# Antibody substitutions against an XRE family transcriptional regulator

The target, an XRE family transcriptional regulator from Lactobacillales: MENDKKRRRPPYKELMAWMILNDVERKDFMKVLNLKDATLSHRLNGTGSDFTPSEIRVLVKTYGKKMLSLFYFDE

The starting antibody Fv, numbered sequentially along its heavy (H:) and light (L:) chains: VH: EVQLVESGGGLVQPKGSLKLSCAASGFTFSDYNMNWVRQAPGKGLEWVARIKNKANNYVTYYADSVKDRFTISRDDSQSMLYLQMNNLKTEDTAMYYCVRIGPPYWGQGTSVTVSS VL: DIQMTQSPASLSASVGETVTITCRASGNIHNMIAWFQQKQGKSPQLLVYNADILADGVPSRFSGSGSGTQYSLKINSLQPEDFGSYYCQHLLETPYTFGGGTKLEIK

Backbone model:
């Protein structure tokens, strides 16, 4: 259960919702970002290192500028 | 408007073959992963197969129950999804739905009956 | 492979009651779950995705909740048009298995 781990920041809930609605799988993110499954879980759930600016730029190049609003940069 | 229209269902004997088609319109078909889902009469939903889009090299996945008997394929130039079903069994009797998972859209289904 | 165990298999309730349908995943699915309603003779329709987000046009009496391996769909103030079958589906990785379904009958 992700809630068993200490959170460093809020989960990226809107990003995860976007992935489902757009049929983007966790393994697609793993491939595009060159991340292991556990590392991706920590990125998404806020239980480890955050996405780096370089990783966010890769996601924006891959999926479009909409990605920026999913990382709380608009808030 | 998005449309998914399945066809090719019918009555077939065990060990027979059948090819289902799904005509897609209203969206850029080559951008989307596609799936087949089936439902036996009076039973629940069962995911059957998936084919990923062109950007993901058309990789395919199958439920264990149909592996090595069914082949999912697509023709992006005609916006068509296919399911080739070989060595059919009575337990393959179902309504077969063409499904886009994200954003979600389900066709109305085509009925397959496998009966001696 | 992730299995989805849905309960109950059938449920009878009166108009105005609140009902809850549960799905347990055999492993963590990271809220990658969708809930569908299927009326007799029709294709399934999306109700909830990402565990708790209502699909467009779905009445607010529907709600989803859960995390990890345990998820629920709740229908407040049951209406006659809510009868039918309900399914959960995980979308973590193939096979995208469904729960066994819940047939909801209005008393």
């Amino acid at each position: 259960m992700e809630n068993d781990k200490k959170r460093r920041r809020p989960p990226y809930k809107e990003l995860m919702a976007w992935m489902i609605l757009n049929d983007v799988e966790r393994k697609d993110f793993m491939k595009v970002l060159n991340l292991k499954d556990a590392t991706l879980s920590h990125r998404l759930n806020g239980t480890g290192s955050d996405f780096t600016p370089s990783e966010i730029r890769v996601l924006v190049k891959t999926y479009g500028k909409k990605m920026l609003s999913l990382f709380y940069f608009d808030e | 408007e998005v449309q998914l229209v399945e066809s090719g269902g019918g009555l077939v004997q065990p060990k027979g073959s059948l090819k289902l088609s799904c005509a897609a319109s209203g969206f850029t078909f080559s951008d989307y992963n596609m799936n087949w889902v089936r439902q036996a009469p009076g039973k629940g939903l069962e995911w059957v197969a998936r084919i990923k889009n062109k950007a993901n090299n058309y990789v395919t996945y199958y439920a264990d129950s149909v592996k090595d008997r069914f082949t999912i394929s697509r023709d992006d130039s005609q916006s068509m999804l296919y399911l080739q079903m070989n060595n059919l069994k009575t337990e393959d009797t179902a309504m077969y739905y063409c499904v886009r998972i994200g954003p979600p859209y389900w066709g109305q289904g085509t009925s397959v009956t496998v009966s001696s | 492979d992730i299995q989805m165990t849905q309960s109950p298999a059938s449920l009878s309730a009166s108009v105005g009651e609140t009902v809850t349908i549960t799905c347990r995943a055999s492993g963590n699915i990271h809220n990658m779950i969708a809930w569908f309603q299927q009326k007799q003779g029709k294709s399934p329709q999306l109700l909830v995705y990402n565990a708790d987000i209502l699909a467009d046009g779905v009445p607010s009496r529907f709600s989803g909740s859960g995390s990890g391996t345990q998820y629920s769909l709740k229908i407040n103030s049951l209406q006659p048009e809510d009868f039918g079958s309900y399914y959960c589906q995980h979308l973590l990785e193939t096979p995208y298995t469904f729960g066994g379904g819940t047939k909801l009958e209005i008393k």

All structures and outcomes described here were predicted by computation, and none was measured in an assay.

## Trial 1: L:Glu93Asp

L:Glu93, in CDR-L3, made only marginal contact with the target's Glu25 (target residues carry no prefix). Checked in silico, its shortening to aspartate looked neutral for binding, and the starting design remained the parent, the best design so far.

L:Asp93 lay against Lys27 and formed a salt bridge with it, but also sat close to the like charge of Glu25. The attraction and repulsion may have roughly cancelled.

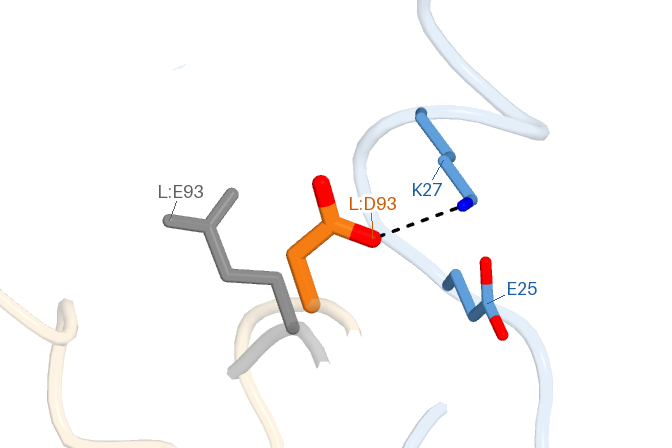
L:Glu93Asp beside Glu25 and Lys27, with the old side chain in gray, the new one in orange and target residues in blue. The close-ups each come from a single predicted structure, whose polar contacts are dashed; some don't hold up in repeat predictions, and the text doesn't count them.

## Trial 2: H:Pro103Ser

H:Pro103, in CDR-H3, grazed Leu21 on a target helix. The predicted consequence of replacing it with serine was improved binding, and the variant became the parent.

H:Ser103 formed a backbone-to-backbone hydrogen bond with Leu21. Proline has no amide hydrogen to donate and restricts the chain's geometry, so its removal probably allowed this pairing. The gain came even though H:Tyr61 lost its hydrogen bond to Lys27, L:Asn50 drew away from Ala17, and H:Asn33 sat less snugly against Asp23.

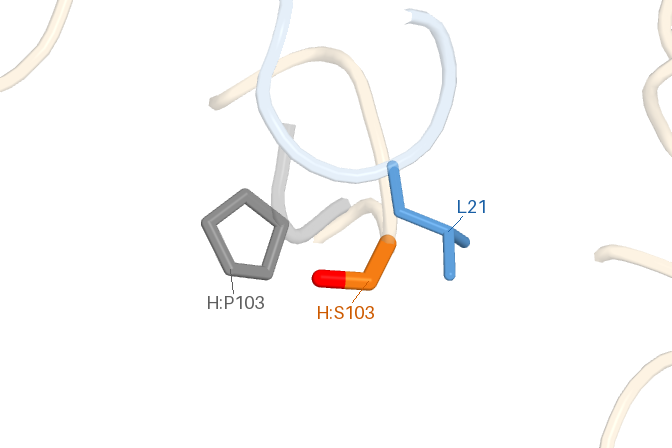
H:Pro103Ser, shown with the target's Leu21.

## Trial 3: L:Asn50Ile/L:Leu91Ile

L:Asn50 in CDR-L2 and L:Leu91 in CDR-L3 both rested against Ile20. With isoleucine at both positions, the variant's predicted binding fell far below that of the parent, which was kept.

The antibody could no longer be placed reliably on the target. Isoleucine branches next to the backbone and may have fitted poorly around Ile20 despite being hydrophobic, but the loss could not be assigned to either substitution.

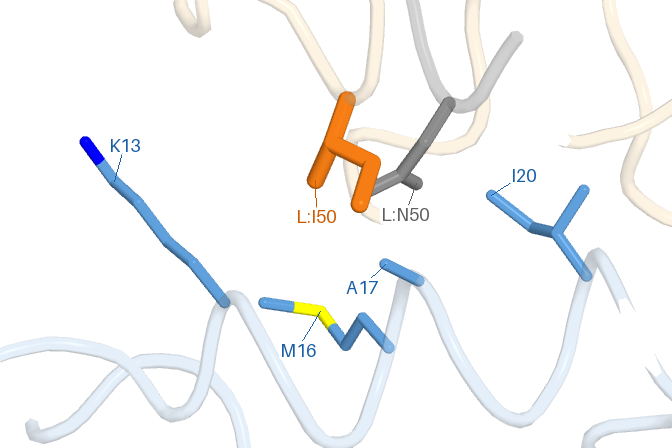
L:Asn50Ile, shown with the target's Lys13, Met16, Ala17 and Ile20.

## Trial 4: H:Arg50Lys/L:Leu92Asp

H:Arg50, in CDR-H2, formed a salt bridge with Asp23 in a target loop, while L:Leu92, in CDR-L3, lay at the fringe of Glu25 and Arg26. The double variant was predicted to be a much weaker binder than the parent and was discarded.

H:Lys50 formed salt bridges with Asp23 and Glu25 and a hydrogen bond to the Asp23 backbone, while L:Asp92 stayed peripheral. Nearby hydrogen bonds were rearranged: H:Asn35 replaced H:Asn33 as a partner of Asp23, and L:Tyr96 switched from Glu25 to Asp23. These contacts did not obviously explain the loss. The rearrangement or the new acid near Glu25 could have been responsible.

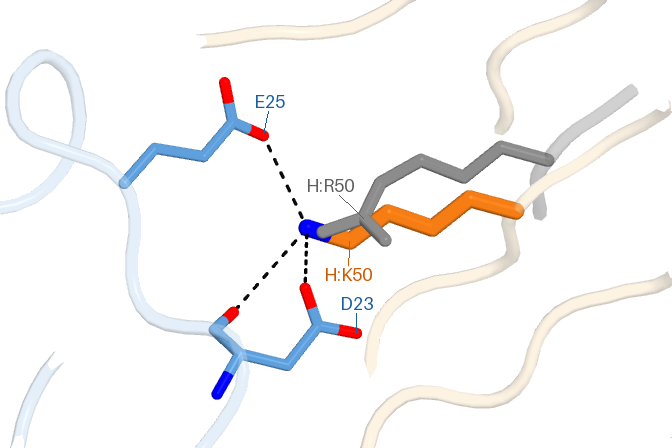
H:Arg50Lys, shown with the target's Asp23 and Glu25.

## Trial 5: H:Gly102Pro/L:Leu91Ile

H:Gly102, in CDR-H3, lightly touched Ile20, Leu21 and Asp23, and L:Leu91 leaned on Ile20. In silico, this pair of substitutions looked like a large setback for binding, and the parent stood.

No dependable binding arrangement emerged. Proline in place of glycine adds bulk and restricts the backbone, which might have distorted the loop beside Leu21. However, L:Leu91Ile had now appeared in two unfavorable pairs and could also have contributed.

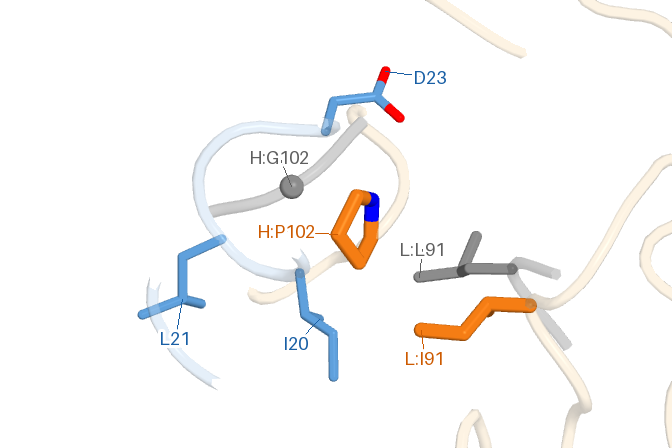
H:Gly102Pro/L:Leu91Ile, shown with the target's Ile20, Leu21 and Asp23.

## Trial 6: H:Asn33His/H:Asn56Glu

H:Asn33, in CDR-H1, was hydrogen-bonded to Asp23, whereas H:Asn56, in CDR-H2, had no persistent contact with the target. Changing them together improved the computed binding, and both substitutions passed into the new parent.

H:His33 lay against Asp23 without the former hydrogen bond, and L:Asn50 regained contact with Ala17. On the other hand, H:Glu56 sat near the like charge of Asp28, and H:Lys52 lost its salt bridge to Glu25. The histidine ring may have fitted the loop better, but the contacts gave no clear explanation, and neither substitution was tested alone.

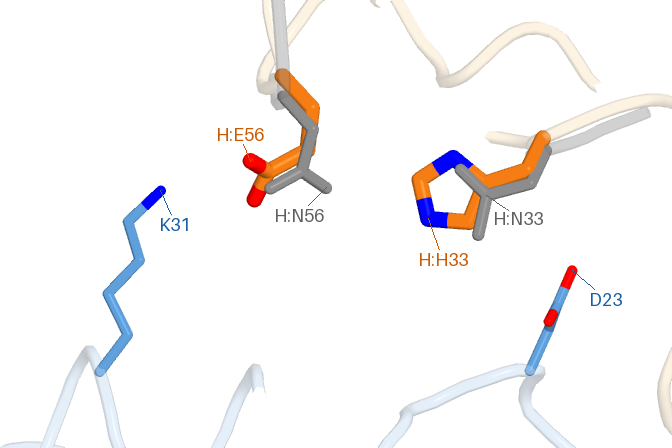
H:Asn33His/H:Asn56Glu, shown with the target's Asp23 and Lys31.

## Trial 7: H:Gly102Phe/L:Tyr49Pro

H:Gly102 skirted Ile20, Leu21 and Asp23, and the framework residue L:Tyr49 covered Ala17, Ile20 and Leu21. In the prediction, the variant with both replaced greatly underperformed the parent and was dropped.

Its position on the target was uncertain. Phenylalanine put a large ring where there had been no side chain, while proline removed a ring from the helix face and may have strained the framework. Either change could have disrupted the fit.

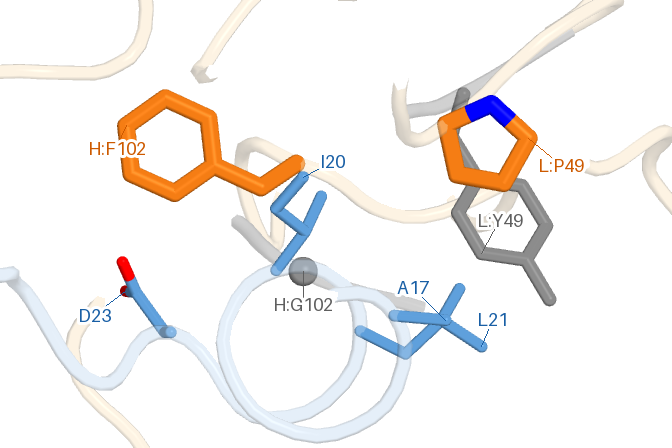
L:Tyr49Pro/H:Gly102Phe, shown with the target's Ala17, Ile20, Leu21 and Asp23.

## Trial 8: L:Asn50Lys

In the current parent, L:Asn50 touched Met16, Ala17 and Ile20. The antibody with lysine here was a weaker predicted binder, so asparagine stayed.

L:Lys50 touched the same residues, but L:Asp52 lost its salt bridge to Lys13, and L:Ile53 also lost contact with that residue. Farther away, H:Glu56 moved off Asp28. The added positive charge may have repelled Lys13 or competed with it for L:Asp52.

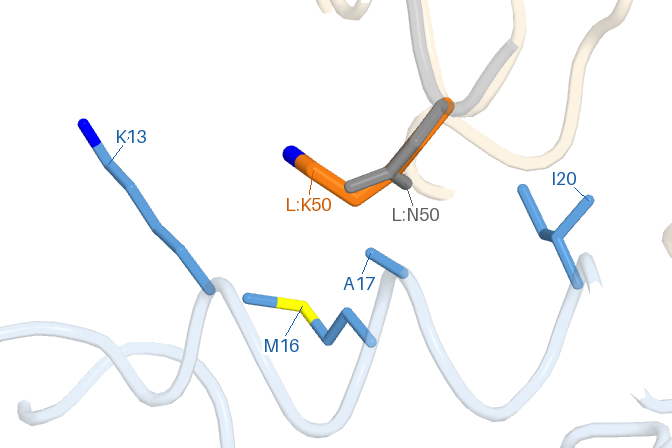
L:Asn50Lys, shown with the target's Lys13, Met16, Ala17 and Ile20.

## Trial 9: H:Arg50Ala

H:Arg50 still held its salt bridge with Asp23. Checked computationally, truncation to alanine looked severely damaging to binding, and the parent was retained.

The complex could not be modelled with confidence. Alanine has neither the reach nor the charge to pair with Asp23, which suggested that this salt bridge was an anchor. Lysine had kept the charge in trial 4 without preserving predicted binding, so arginine's shape may also matter, although that trial included a second substitution.

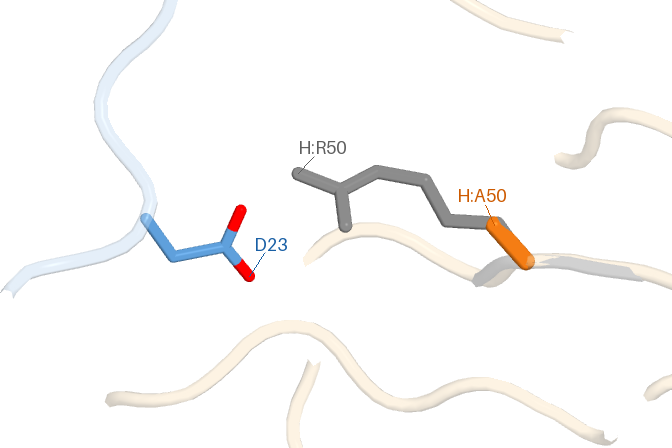
H:Arg50Ala, laid onto the parent's pose and shown with the target's Asp23.

## Trial 10: H:Gly102Met

H:Gly102, with its light contacts to Ile20, Leu21 and Asp23, was now changed alone. The modelled consequence of methionine was far worse binding, and glycine was kept.

No well-defined complex was obtained, as with the variants carrying proline or phenylalanine here. Since even a flexible side chain was not accommodated, the position probably had little spare room or needed a backbone conformation best suited to glycine.

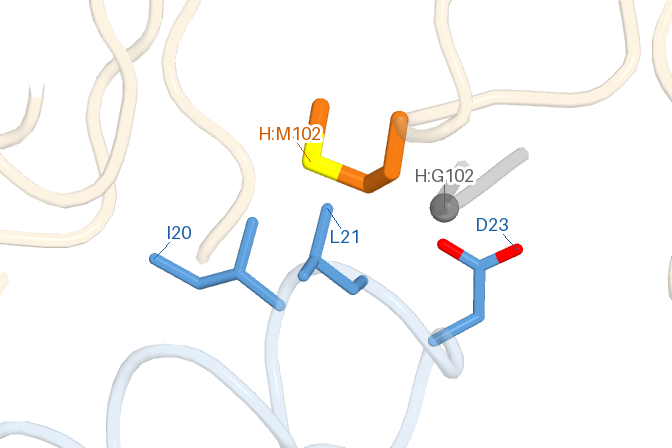
H:Gly102Met, shown with the target's Ile20, Leu21 and Asp23.

## Trial 11: H:Ser103Glu/L:Asn31Ser

H:Ser103 made the backbone hydrogen bond with Leu21, and L:Asn31, in CDR-L1, brushed Met1 and Ile20. The double variant's predicted binding fell short of the parent's, and it was not carried forward.

H:Glu103 kept the backbone bond, consistent with that bond not requiring serine. L:Ser31 retained only the faint contact with Ile20, while L:Ile53 reached Ala17 and H:Glu56 moved away from Asp28. These small shifts did not explain the decline, and either substitution may have caused it.

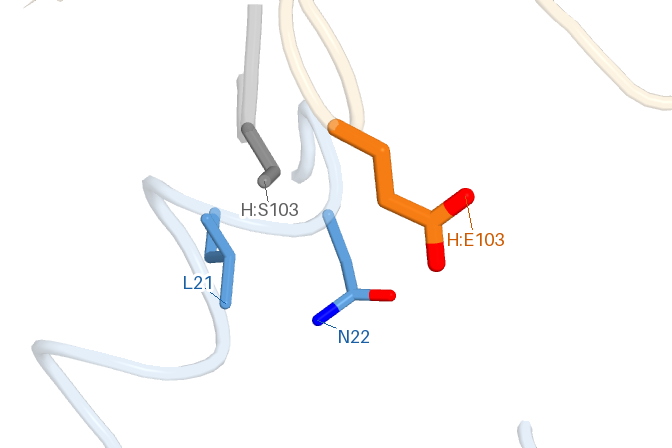
H:Ser103Glu, shown with the target's Leu21 and Asn22.

## Trial 12: L:Leu92Tyr

L:Leu92 made only glancing contact with Glu25 and Arg26. The antibody with tyrosine in its place was predicted to bind far more weakly than the parent and was set aside.

L:Tyr92 lay against Arg26 and hydrogen-bonded to Asp37, while H:Arg50 and H:Lys52 each gained a salt bridge to Glu25. The contacts looked favorable and did not account for the result. Together with the aspartate variant of trial 4, it hinted that leucine might help shape CDR-L3 despite touching the target so little.

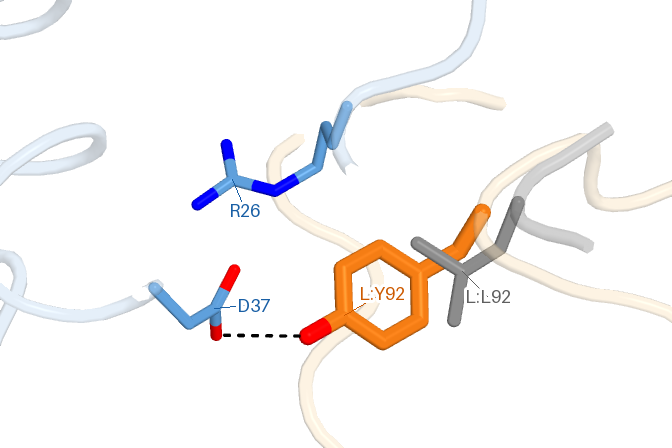
L:Leu92Tyr, shown with the target's Arg26 and Asp37.

## Trial 13: L:Asn50Trp

L:Asn50 sat against Met16, Ala17 and Ile20. In silico, exchanging it for tryptophan made little difference to binding, and the parent was unchanged.

L:Trp50 kept those contacts and extended to Lys13, with no evident benefit from the extra coverage. The position evidently had room for a large neutral ring, so lysine's earlier penalty more likely came from charge than from size. Any harm from isoleucine in trial 3 might have reflected its branching.

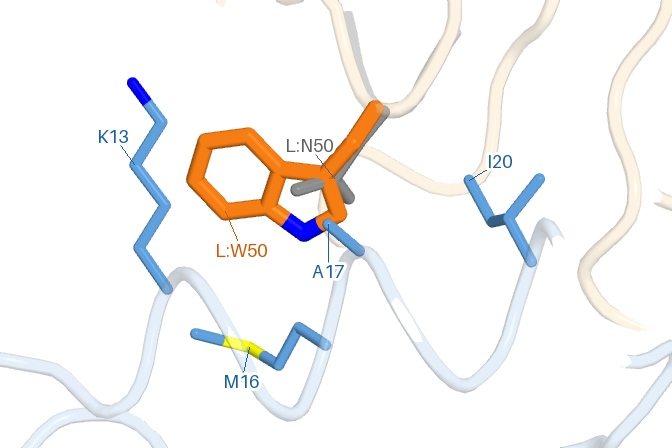
L:Asn50Trp, shown with the target's Lys13, Met16, Ala17 and Ile20.

## Trial 14: L:Tyr49Glu

L:Tyr49 lay across the nonpolar patch formed by Ala17, Ile20 and Leu21. Replacing it with glutamate worsened the computed binding sharply, and tyrosine was retained.

The variant had no reliably modelled position on the target. Glutamate presumably gave up the ring's hydrophobic contact and presented a charge to a surface unable to compensate it. Loss of the same ring may have contributed to the result with proline in trial 7.

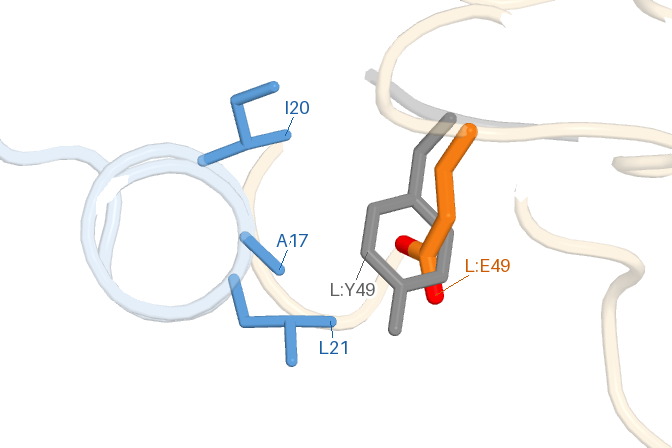
L:Tyr49Glu, shown with the target's Ala17, Ile20 and Leu21.

## Trial 15: L:Met32Arg

L:Met32, in CDR-L1, rested on Ile20. With arginine here, the variant outperformed the parent in predicted binding and replaced it.

L:Arg32 kept the contact with Ile20, lay against Arg26 and hydrogen-bonded to the backbone of Val24. Its aliphatic stem probably stood in for methionine while its guanidinium group reached a backbone carbonyl. This apparently outweighed any repulsion from Arg26.

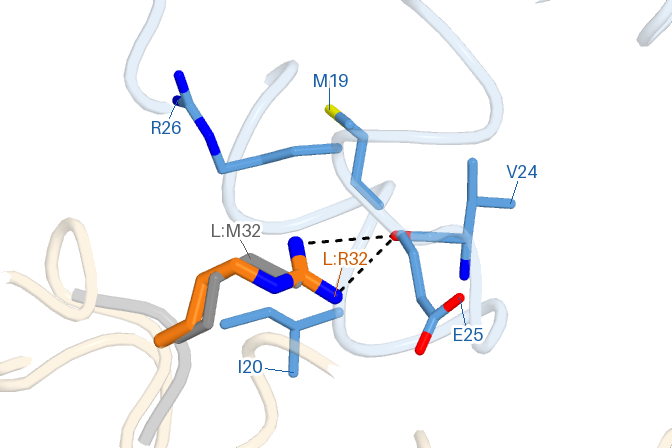
L:Met32Arg, shown with the target's Met19, Ile20, Val24, Glu25 and Arg26.

## The final design

The best design carried H:Asn33His/H:Asn56Glu/H:Pro103Ser/L:Met32Arg. Its interface was modelled with confidence, and it was predicted to bind far better than the starting antibody.

Its sequences: VH: EVQLVESGGGLVQPKGSLKLSCAASGFTFSDYHMNWVRQAPGKGLEWVARIKNKAENYVTYYADSVKDRFTISRDDSQSMLYLQMNNLKTEDTAMYYCVRIGSPYWGQGTSVTVSS VL: DIQMTQSPASLSASVGETVTITCRASGNIHNRIAWFQQKQGKSPQLLVYNADILADGVPSRFSGSGSGTQYSLKINSLQPEDFGSYYCQHLLETPYTFGGGTKLEIK

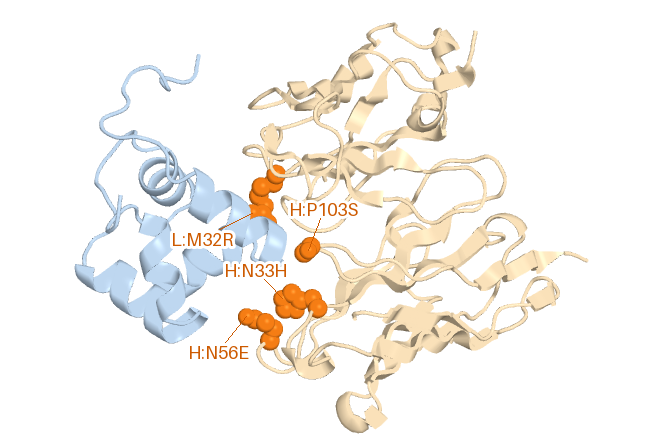
The whole final complex, with the target in pale blue, the antibody in pale orange and the side chains that differ from the start as orange spheres.

## What this target wants from a binder

The predictions favored a binder that covered the nonpolar helix face at Ala17, Ile20 and Leu21 and met the adjoining acidic loop with positive charge. The aromatic L:Tyr49 served the first role, and H:Arg50, paired with Asp23, served the second. Between these sites, CDR-H3 did best with glycine at H:102 and serine at H:103, whose backbone bonded to Leu21. At L:32, the long hydrogen-bond donor arginine was favored, touching Ile20 while reaching the Val24 backbone.

Around this core, H:His33 and H:Ile101 lay against Asp23, L:His30 touched Arg26, and L:Tyr96 hydrogen-bonded to Glu25. Salt bridges joined H:Lys52 to Asp28 and L:Asp52 to Lys13. Of these supporting positions only H:33 was varied, and histidine there was favored only as part of a pair with H:Glu56. L:50 accepted the neutral side chains of asparagine and tryptophan.

The predictions argued against bulk at H:102, truncation of H:Arg50, an acid at L:49, a positive charge at L:50 and tyrosine at L:92. Leucine remained the safer choice at L:91, although isoleucine was never tested there alone. New contacts were not enough in themselves, since several variants gained salt bridges or hydrogen bonds without any gain in predicted binding.